The starting design is a helical minibinder of 81 residues that lays its second helix across a TfoX/Sxy family protein from Hyphomicrobiales, with its third helix resting alongside. Every structure and binding effect described here is computed, and none is measured.

The target sequence is: MDAEGLKELFEPFGPVSVKRMFSGHGIYADGWCFALSLRGEIYLRTDAESAAALAAAGSSPFVYERGEKSITTNLWRLIASAYDDPDELKRWSNLALAAARRIGEAKAHKAMARKAKATAPRKKTARKKI

The starting binder is: SEKEVKKRNKKLVKFLTKLLKKYVKAGGKKNKKVHKEALKTVDNINTLGLIAYVDATDKKVKKEYRKLARVLDKIVAILNQ

Folding the sequences together gives this model.
């Protein structure tokens, strides 16, 4: 599915931006990449709760192999019924955006703590960041 | 970090160059087994690259992944000829 098709698919959820890279697509809302288009499938960003919900609905995670190990990602396949059910698509997309925002905010927080430690040795390390 | 990503991506480009040389030597697209294996290997690297790109917050790191993506695009084009 191309970028135009992806924007049309996610219309019930809201406006998205699509960036083609590495022979796939990143799908963004509010500046967060909440979904990827990989190998002809759409995968949603998840946290533990939304991954469990997707598993119960019959989804599976994207898995890749690195050497002898299989690596399970936090990217779970969009339920096939959601492609023609706007309410279902919207529900899963909102959960994916929430997960992507939470993950991205945690990364930004960690990066800020590292920079603050390098430039201001006492201002931020007095309280452990959680 | 940008430095680690640059180093890793240079190693990947060297690996991809060797993969292409082996692919051509083995008969290229006419050797269906080697062609399928090359496509799978490049597809795995593309998938990991996309995940790494979208997860990166540093603009300089994102730039390094865009450079790698351009190399992979050329390789995919060659494999599909």
């Amino acid at each position: 599915m191309d970028a135009e098709g992806l924007k049309e698919l996610f219309e019930p959820f809201g406006p998205v931006s699509v960036k083609r890279m590495f022979s796939g697509h990143g799908i963004y809302a509010d500046g967060w990449c909440f979904a990827l288009s990989l190998r002809g499938e759409i995968y949603l960003r998840t946290d533990a709760e939304s991954a469990a919900a997707l598993a119960a609905a019959g989804s599976s995670p994207f898995v890749y192999e690195r050497g002898e190990k299989s690596i399970t990602t936090n990217l779970w396949r969009l339920i096939a019924s959601a492609y023609d059910d706007p309410d279902e698509l919207k529900r899963w997309s909102n959960l994916a955006l929430a997960a992507a925002r939470r993950i991205g905010e945690a990364k930004a927080h960690k990066a800020m703590a590292r920079k603050a430690k390098a430039t201001a040795p006492r201002k931020k390390t007095a309280r452990k960041k959680i | 970090s940008e430095k680690e990503v640059k180093k890793r991506n240079k190693k990947l480009v060297k690996f991809l160059t060797k993969l292409l040389k082996k692919y051509v030597k083995a008969g290229g697209k006419k050797n269906k087994k080697v062609h399928k294996e090359a496509l799978k290997t490049v597809d795995n690297i593309n998938t990991l690259g996309l995940i790494a790109y979208v997860d990166a917050t540093d603009k300089k790191v994102k730039k390094e992944y865009r450079k790698l993506a351009r190399v992979l695009d050329k390789i995919v084009a060659i494999l599909n000829q």

Binder Leu50 sits among target Met21, Phe22, Gly24, Leu36 and Leu38, while binder Tyr53, Tyr65, Leu68, Ala69 and Leu72 gather around the Phe22 ring. Salt bridges flank this oily center, joining binder Asp43 to target Arg39 and binder Asp55 to target Arg45. Each candidate is made from the best design so far, called the reference, and compared with it.

Is it true that N44Q with R66M would favor binding, relative to the starting reference? No, the pair is predicted to disfavor it. Binder Asn44 hydrogen bonds to target Arg39, whereas the longer glutamine only grazes target Tyr64. Binder Arg66 rests against target Met21, but methionine in its place finds no lasting partner. Either loss could be responsible.

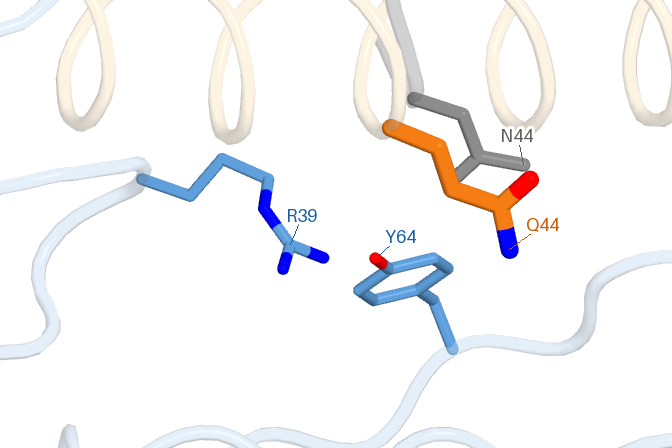
N44Q beside target Arg39 and Tyr64, with the old side chain gray, the new one orange and target residues blue. The close-ups each come from a single predicted structure, whose polar contacts are dashed; the text counts only contacts that most of the models share.

If a candidate with Y53I and D55L were built, would it outbind the reference? Probably not; it is expected to fall far short. Binder Ile53 still touches target Met21 and Phe22. Binder Leu55 keeps the backbone hydrogen bond to target Lys107, but trades the Arg45 salt bridge for contact with Leu75. Leaving that arginine without its countercharge is a likely cost.

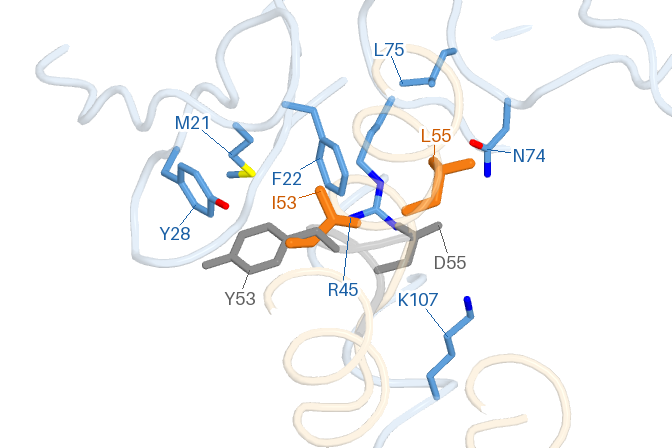
Y53I and D55L among target Met21, Phe22, Arg45, Leu75 and Lys107.

Does a candidate with T47I and G49D bind less tightly than the reference? Yes, according to the prediction. Binder Ile47 adds target Leu38 to the threonine's contact with Phe62, while binder Asp49 loses the glycine's faint touch on target Phe22. The binder also shifts, parting its Asn46 and Leu50 from Phe22 and its Asn44 from target Arg39. These losses may outweigh the new packing.

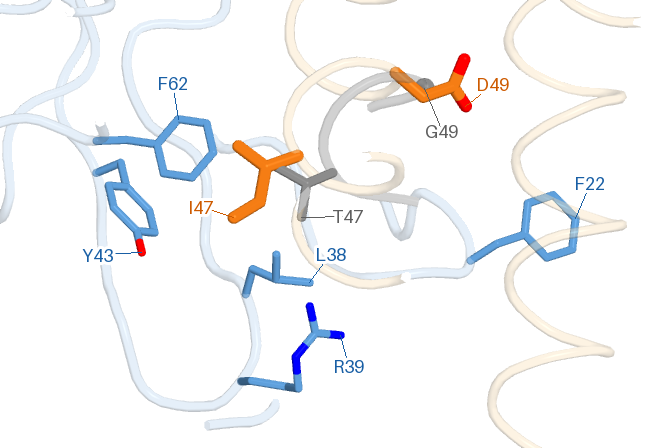
T47I and G49D near target Phe22, Leu38, Arg39 and Phe62.

Would D43V with L50K favor binding? No, the computed binding is far worse, and the binder cannot be placed with confidence. Valine cannot make the salt bridge from binder Asp43 to target Arg39, and lysine brings a charge to the nonpolar patch that binder Leu50 fills. Either change could plausibly undo the interface.

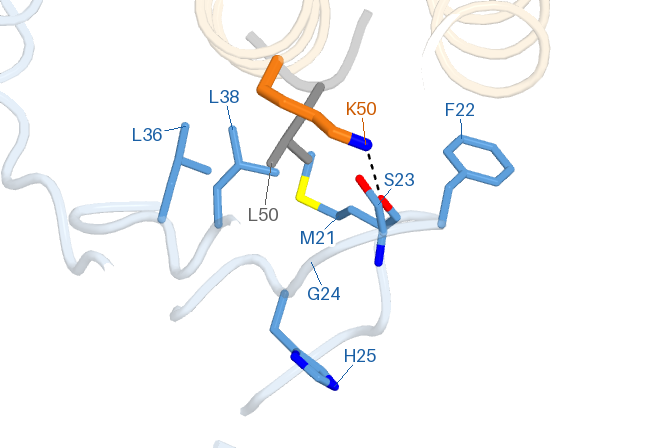
L50K with target Met21, Phe22, Gly24, Leu36 and Leu38.

Suppose K3E and N46Q were made together: would they beat the reference? Most likely, yes; predicted binding improves, and both mutations are carried forward. Binder position 3 has no stable target contact as lysine or glutamate, and binder Gln46 lies against target Phe22 and Ser23 just as asparagine does. The longer amide may fit better, but the contacts do not explain the gain.

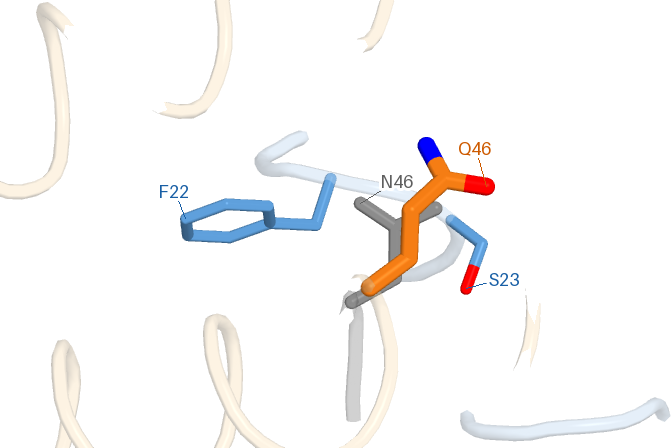
N46Q beside target Phe22 and Ser23.

Is a candidate with N44D and V54E a weaker binder than this new reference? No, it is predicted to bind more tightly, and it becomes the reference. Binder Asp44 turns a hydrogen bond with target Arg39 into a salt bridge. Binder Glu54 preserves the valine's packing against target Cys33 and Leu36 and adds a hydrogen bond to Tyr28. Both acids seem well matched, though their shares of the gain cannot be separated.

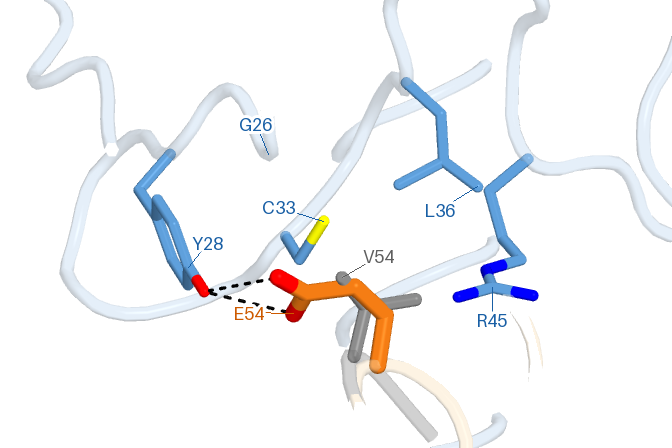
V54E among target Tyr28, Cys33, Leu36 and Arg45.

Do R8E and I78K together favor binding? No, they are predicted to disfavor it strongly. Neither binder position holds on to the target before or after. Elsewhere, polar contacts with target Ser23 and Lys107 appear, while binder Thr47 and Leu50 lose packing against target Arg39 and Met21, respectively. This mixed picture offers no clear cause for so large a drop.

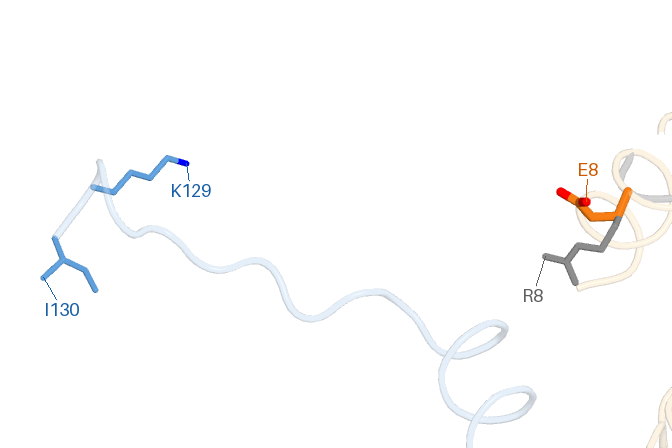
R8E with target Lys129 and Ile130.

Would a candidate carrying E2Y, R8I and Q46L outdo the reference? Probably not; it falls far behind in the prediction, with no reliable bound arrangement. In the reference, only binder Gln46 of these three touches the target, at Phe22 and Ser23. Its polar tip may be missed, but the two first-helix mutations could matter as well.

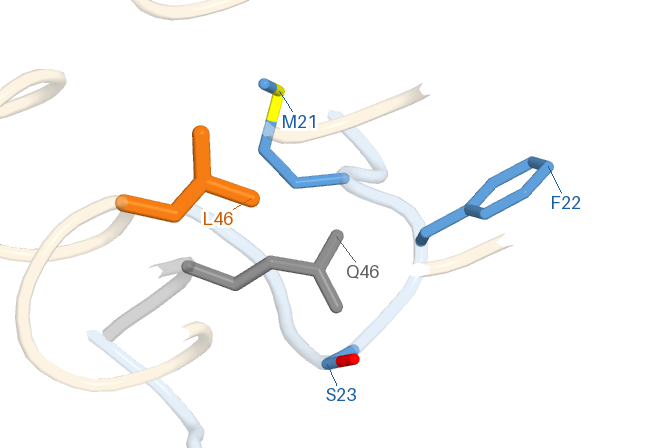
Q46L near target Met21, Phe22 and Ser23.

Do A38V and I45V loosen the binder's hold? No, modelled binding is roughly equal, and the reference stays. Both positions lie on the binder's second helix without engaging the target, before or after, which may be why modest size changes are tolerated. Binder Leu72 slips off target Phe22 at no evident cost.

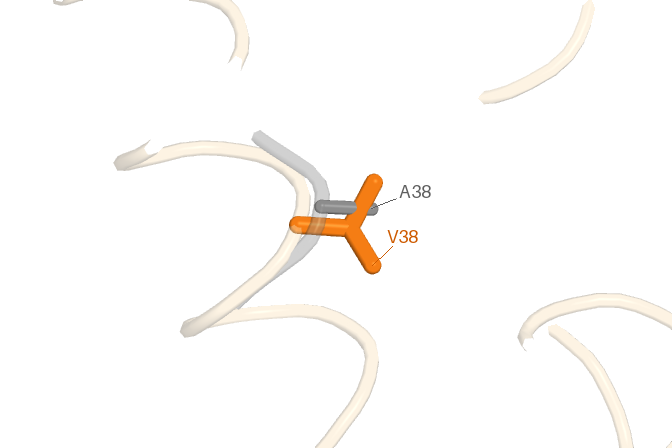
A38V, with no target residue close enough to be drawn.

Is it true that E54L with Y65W would help binding? No, the pair is expected to hurt it badly. Binder Leu54 touches target Met21 and Cys33 but cannot hydrogen bond to Tyr28, while binder Trp65 stays on target Phe22 like the tyrosine it replaces. The binder moves, and its Asp44 loses the salt bridge to target Arg39. Added nonpolar contact seems a poor exchange for these polar links.

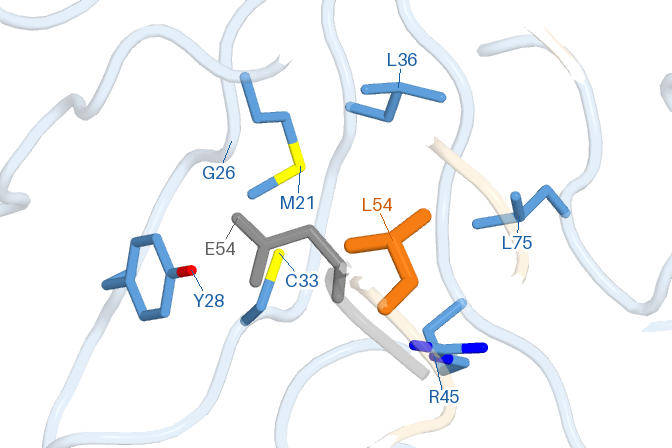
E54L among target Met21, Tyr28, Cys33 and Leu36.

If E4Q and R8M were introduced, would the candidate surpass the reference? Probably not; the two are predicted to be even, so neither mutation is kept. Old and new side chains at these first-helix positions all lack a steady partner on the target, which fits the unchanged result.

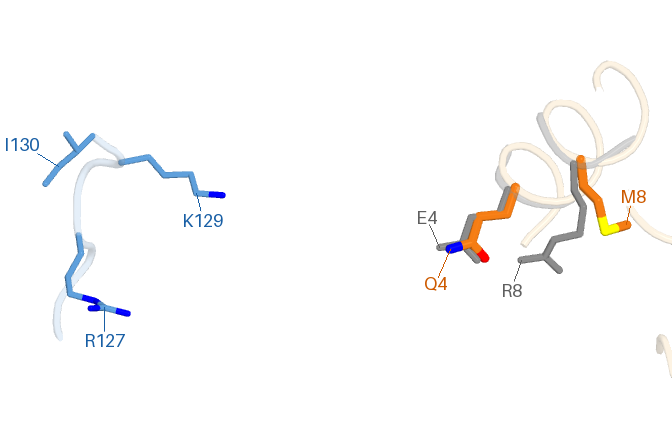
R8M and E4Q with target Arg127, Lys129 and Ile130.

Does a candidate with Q46E, L48M and R66K bind less tightly? Yes, much less tightly in the computation. Yet each binder position keeps its target partners: 46 has Phe22 and Ser23, 48 has Tyr64, and 66 has Met21. The contacts leave the loss unexplained, although holding a charged glutamate against a phenylalanine ring could be costly.

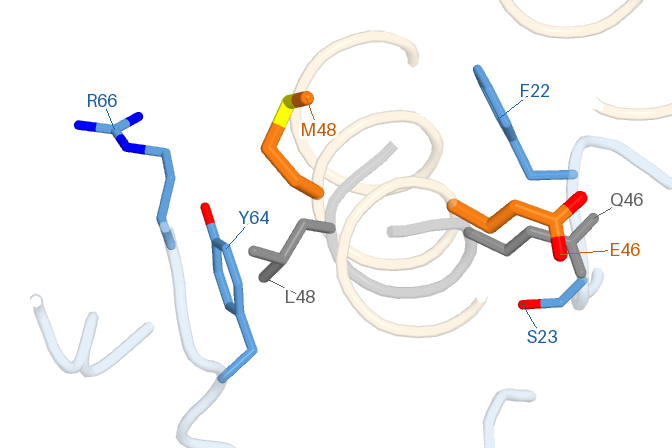
Q46E and L48M near target Phe22, Ser23, Tyr64 and Arg66.

Would E4R with E54Q favor binding over the reference? No, predicted binding is far weaker. Binder position 4 remains out of steady contact, and binder Gln54 retains the hydrogen bond to target Tyr28 and the packing against Cys33 and Leu36. Charge is a reasonable suspect, since both mutations make the binder more positive against a site rich in arginine and lysine.

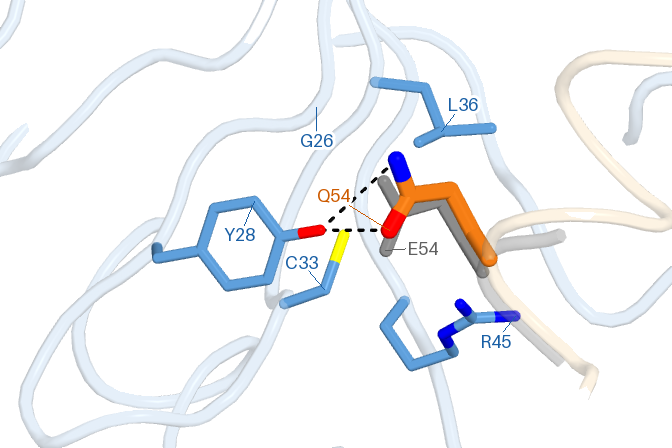
E54Q among target Tyr28, Cys33, Leu36 and Arg45.

Assuming a candidate with L48P and L68Y were built, would it beat the reference? Probably not; it is expected to fall short. Binder Pro48 still meets target Tyr64, and binder Tyr68 still meets target Phe22. The cause may lie within the binder, because proline lacks the backbone hydrogen that a helix uses, though the tyrosine's added hydroxyl cannot be excluded.

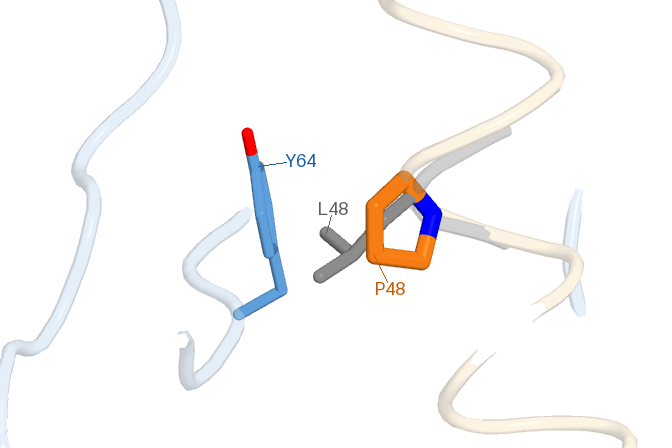
L48P beside target Tyr64.

Is binding weaker with R8D, A52L and L72E? Yes, it is predicted to be far weaker, and no trustworthy placement emerges. In the reference, binder Arg8 and Ala52 make no regular target contact, while binder Leu72 leans on target Phe22. An acid in that nonpolar cluster is probably unwelcome, but the other mutations may contribute.

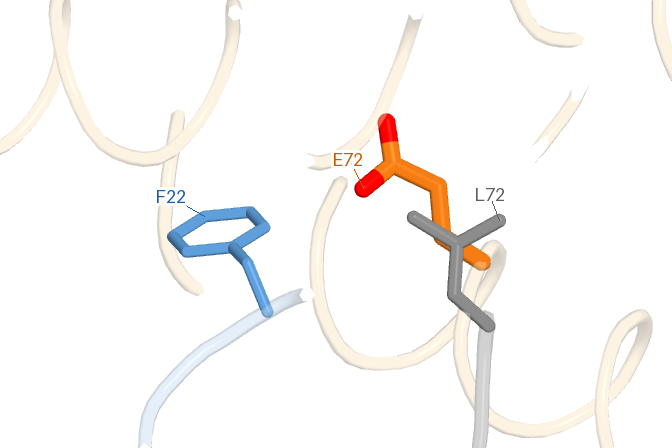
L72E with target Phe22.

Do R8E, F15E and H35Y together favor binding? Yes, the prediction improves, and all three enter the reference. None of these positions has a steady target contact beforehand, and binder Tyr35 still has none. Binder Glu8, however, hydrogen bonds to target Tyr64 and packs against it, Lys69 and Ile71, while binder Glu15 forms a salt bridge with target Arg66.

More of the first helix joins in: binder Glu2 pairs with target Lys107, and binder Glu4 and Leu12 reach target Ile71 and Tyr64, respectively. This broader interface apparently outweighs a lost salt bridge between binder Asp73 and target Arg20. Since R8E fares badly alongside I78K, its value seems to depend on the accompanying mutations.

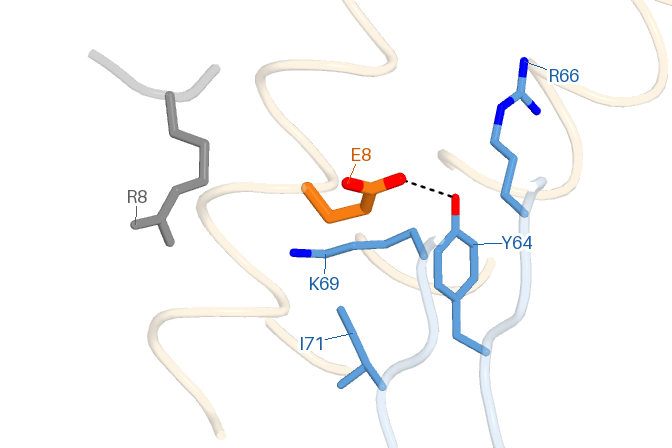
R8E near target Tyr64, Arg66, Lys69 and Ile71, with the old binder laid onto the new pose.

Would a candidate with D43G and A69L improve on this reference? Probably not; its computed binding falls far short. Binder Gly43 offers target Arg39 only a backbone hydrogen bond in place of a salt bridge, and binder Leu69 puts more bulk against target Phe22 than alanine does. The binder settles differently, losing first-helix links to target Lys107, Ile71 and Tyr64, which may account for much of the drop.

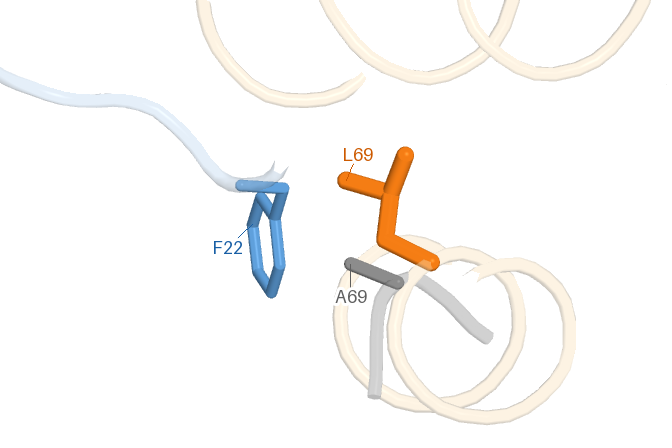
A69L beside target Phe22, with the old binder laid onto the new pose.

Does a candidate with E15F, Q46N and E54V bind less tightly than the reference? Yes, the predicted loss is large. Each mutation restores a starting residue, removing in turn the salt bridge to target Arg66, the contact with target Ser23, and the hydrogen bonds to target Tyr28 and Arg45. Binder Glu2, Glu4 and Glu8 lose contacts too, suggesting that these interactions support one another.

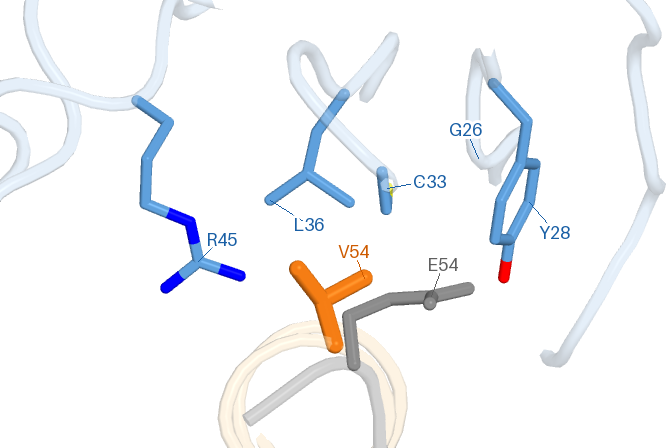
E54V among target Tyr28, Cys33, Leu36 and Arg45.

The best design overall carries K3E, R8E, F15E, H35Y, N44D, N46Q and V54E. It is predicted to bind far better than the start, with a confidently modelled interface.

Its sequence is: SEEEVKKENKKLVKELTKLLKKYVKAGGKKNKKVYKEALKTVDDIQTLGLIAYEDATDKKVKKEYRKLARVLDKIVAILNQ

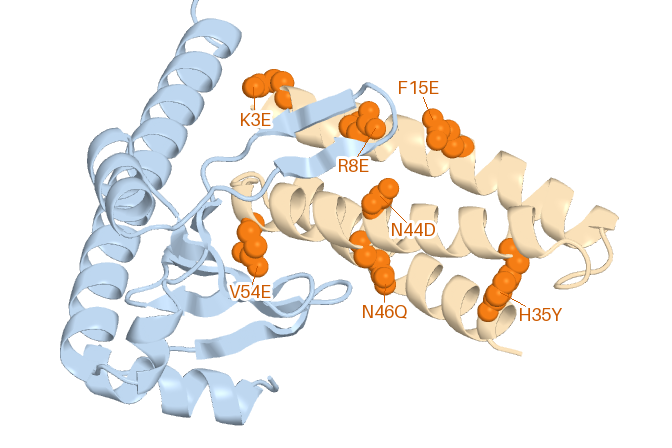
The whole final complex, with the target pale blue, the binder pale orange and side chains that differ from the start as orange spheres.

For this target, the predictions favor a nonpolar center surrounded by acids. Binder Leu50 and Tyr53, with Tyr65, Leu68, Ala69 and Leu72, cover the patch around target Met21 and Phe22, and binder Thr47, Leu48 and Ile51 cover the region of target Phe62, Tyr64 and Leu75. A neutral glutamine at binder position 46 appears best suited to target Phe22 and Ser23.

Around that center, the favored binder has Asp43 and Asp44 for target Arg39, Asp55 for target Arg45, and Glu54 to pack while reaching target Tyr28. On the first helix, Glu2, Glu8 and Glu15 extend the interface to target Lys107, Tyr64 and Arg66, respectively. Because the mutations come in groups, each single-residue lesson is an inference, but the predictions argue against removing the interface acids, placing charge at binder positions 46, 50 or 72, or introducing proline or glycine along the contact face of the second helix.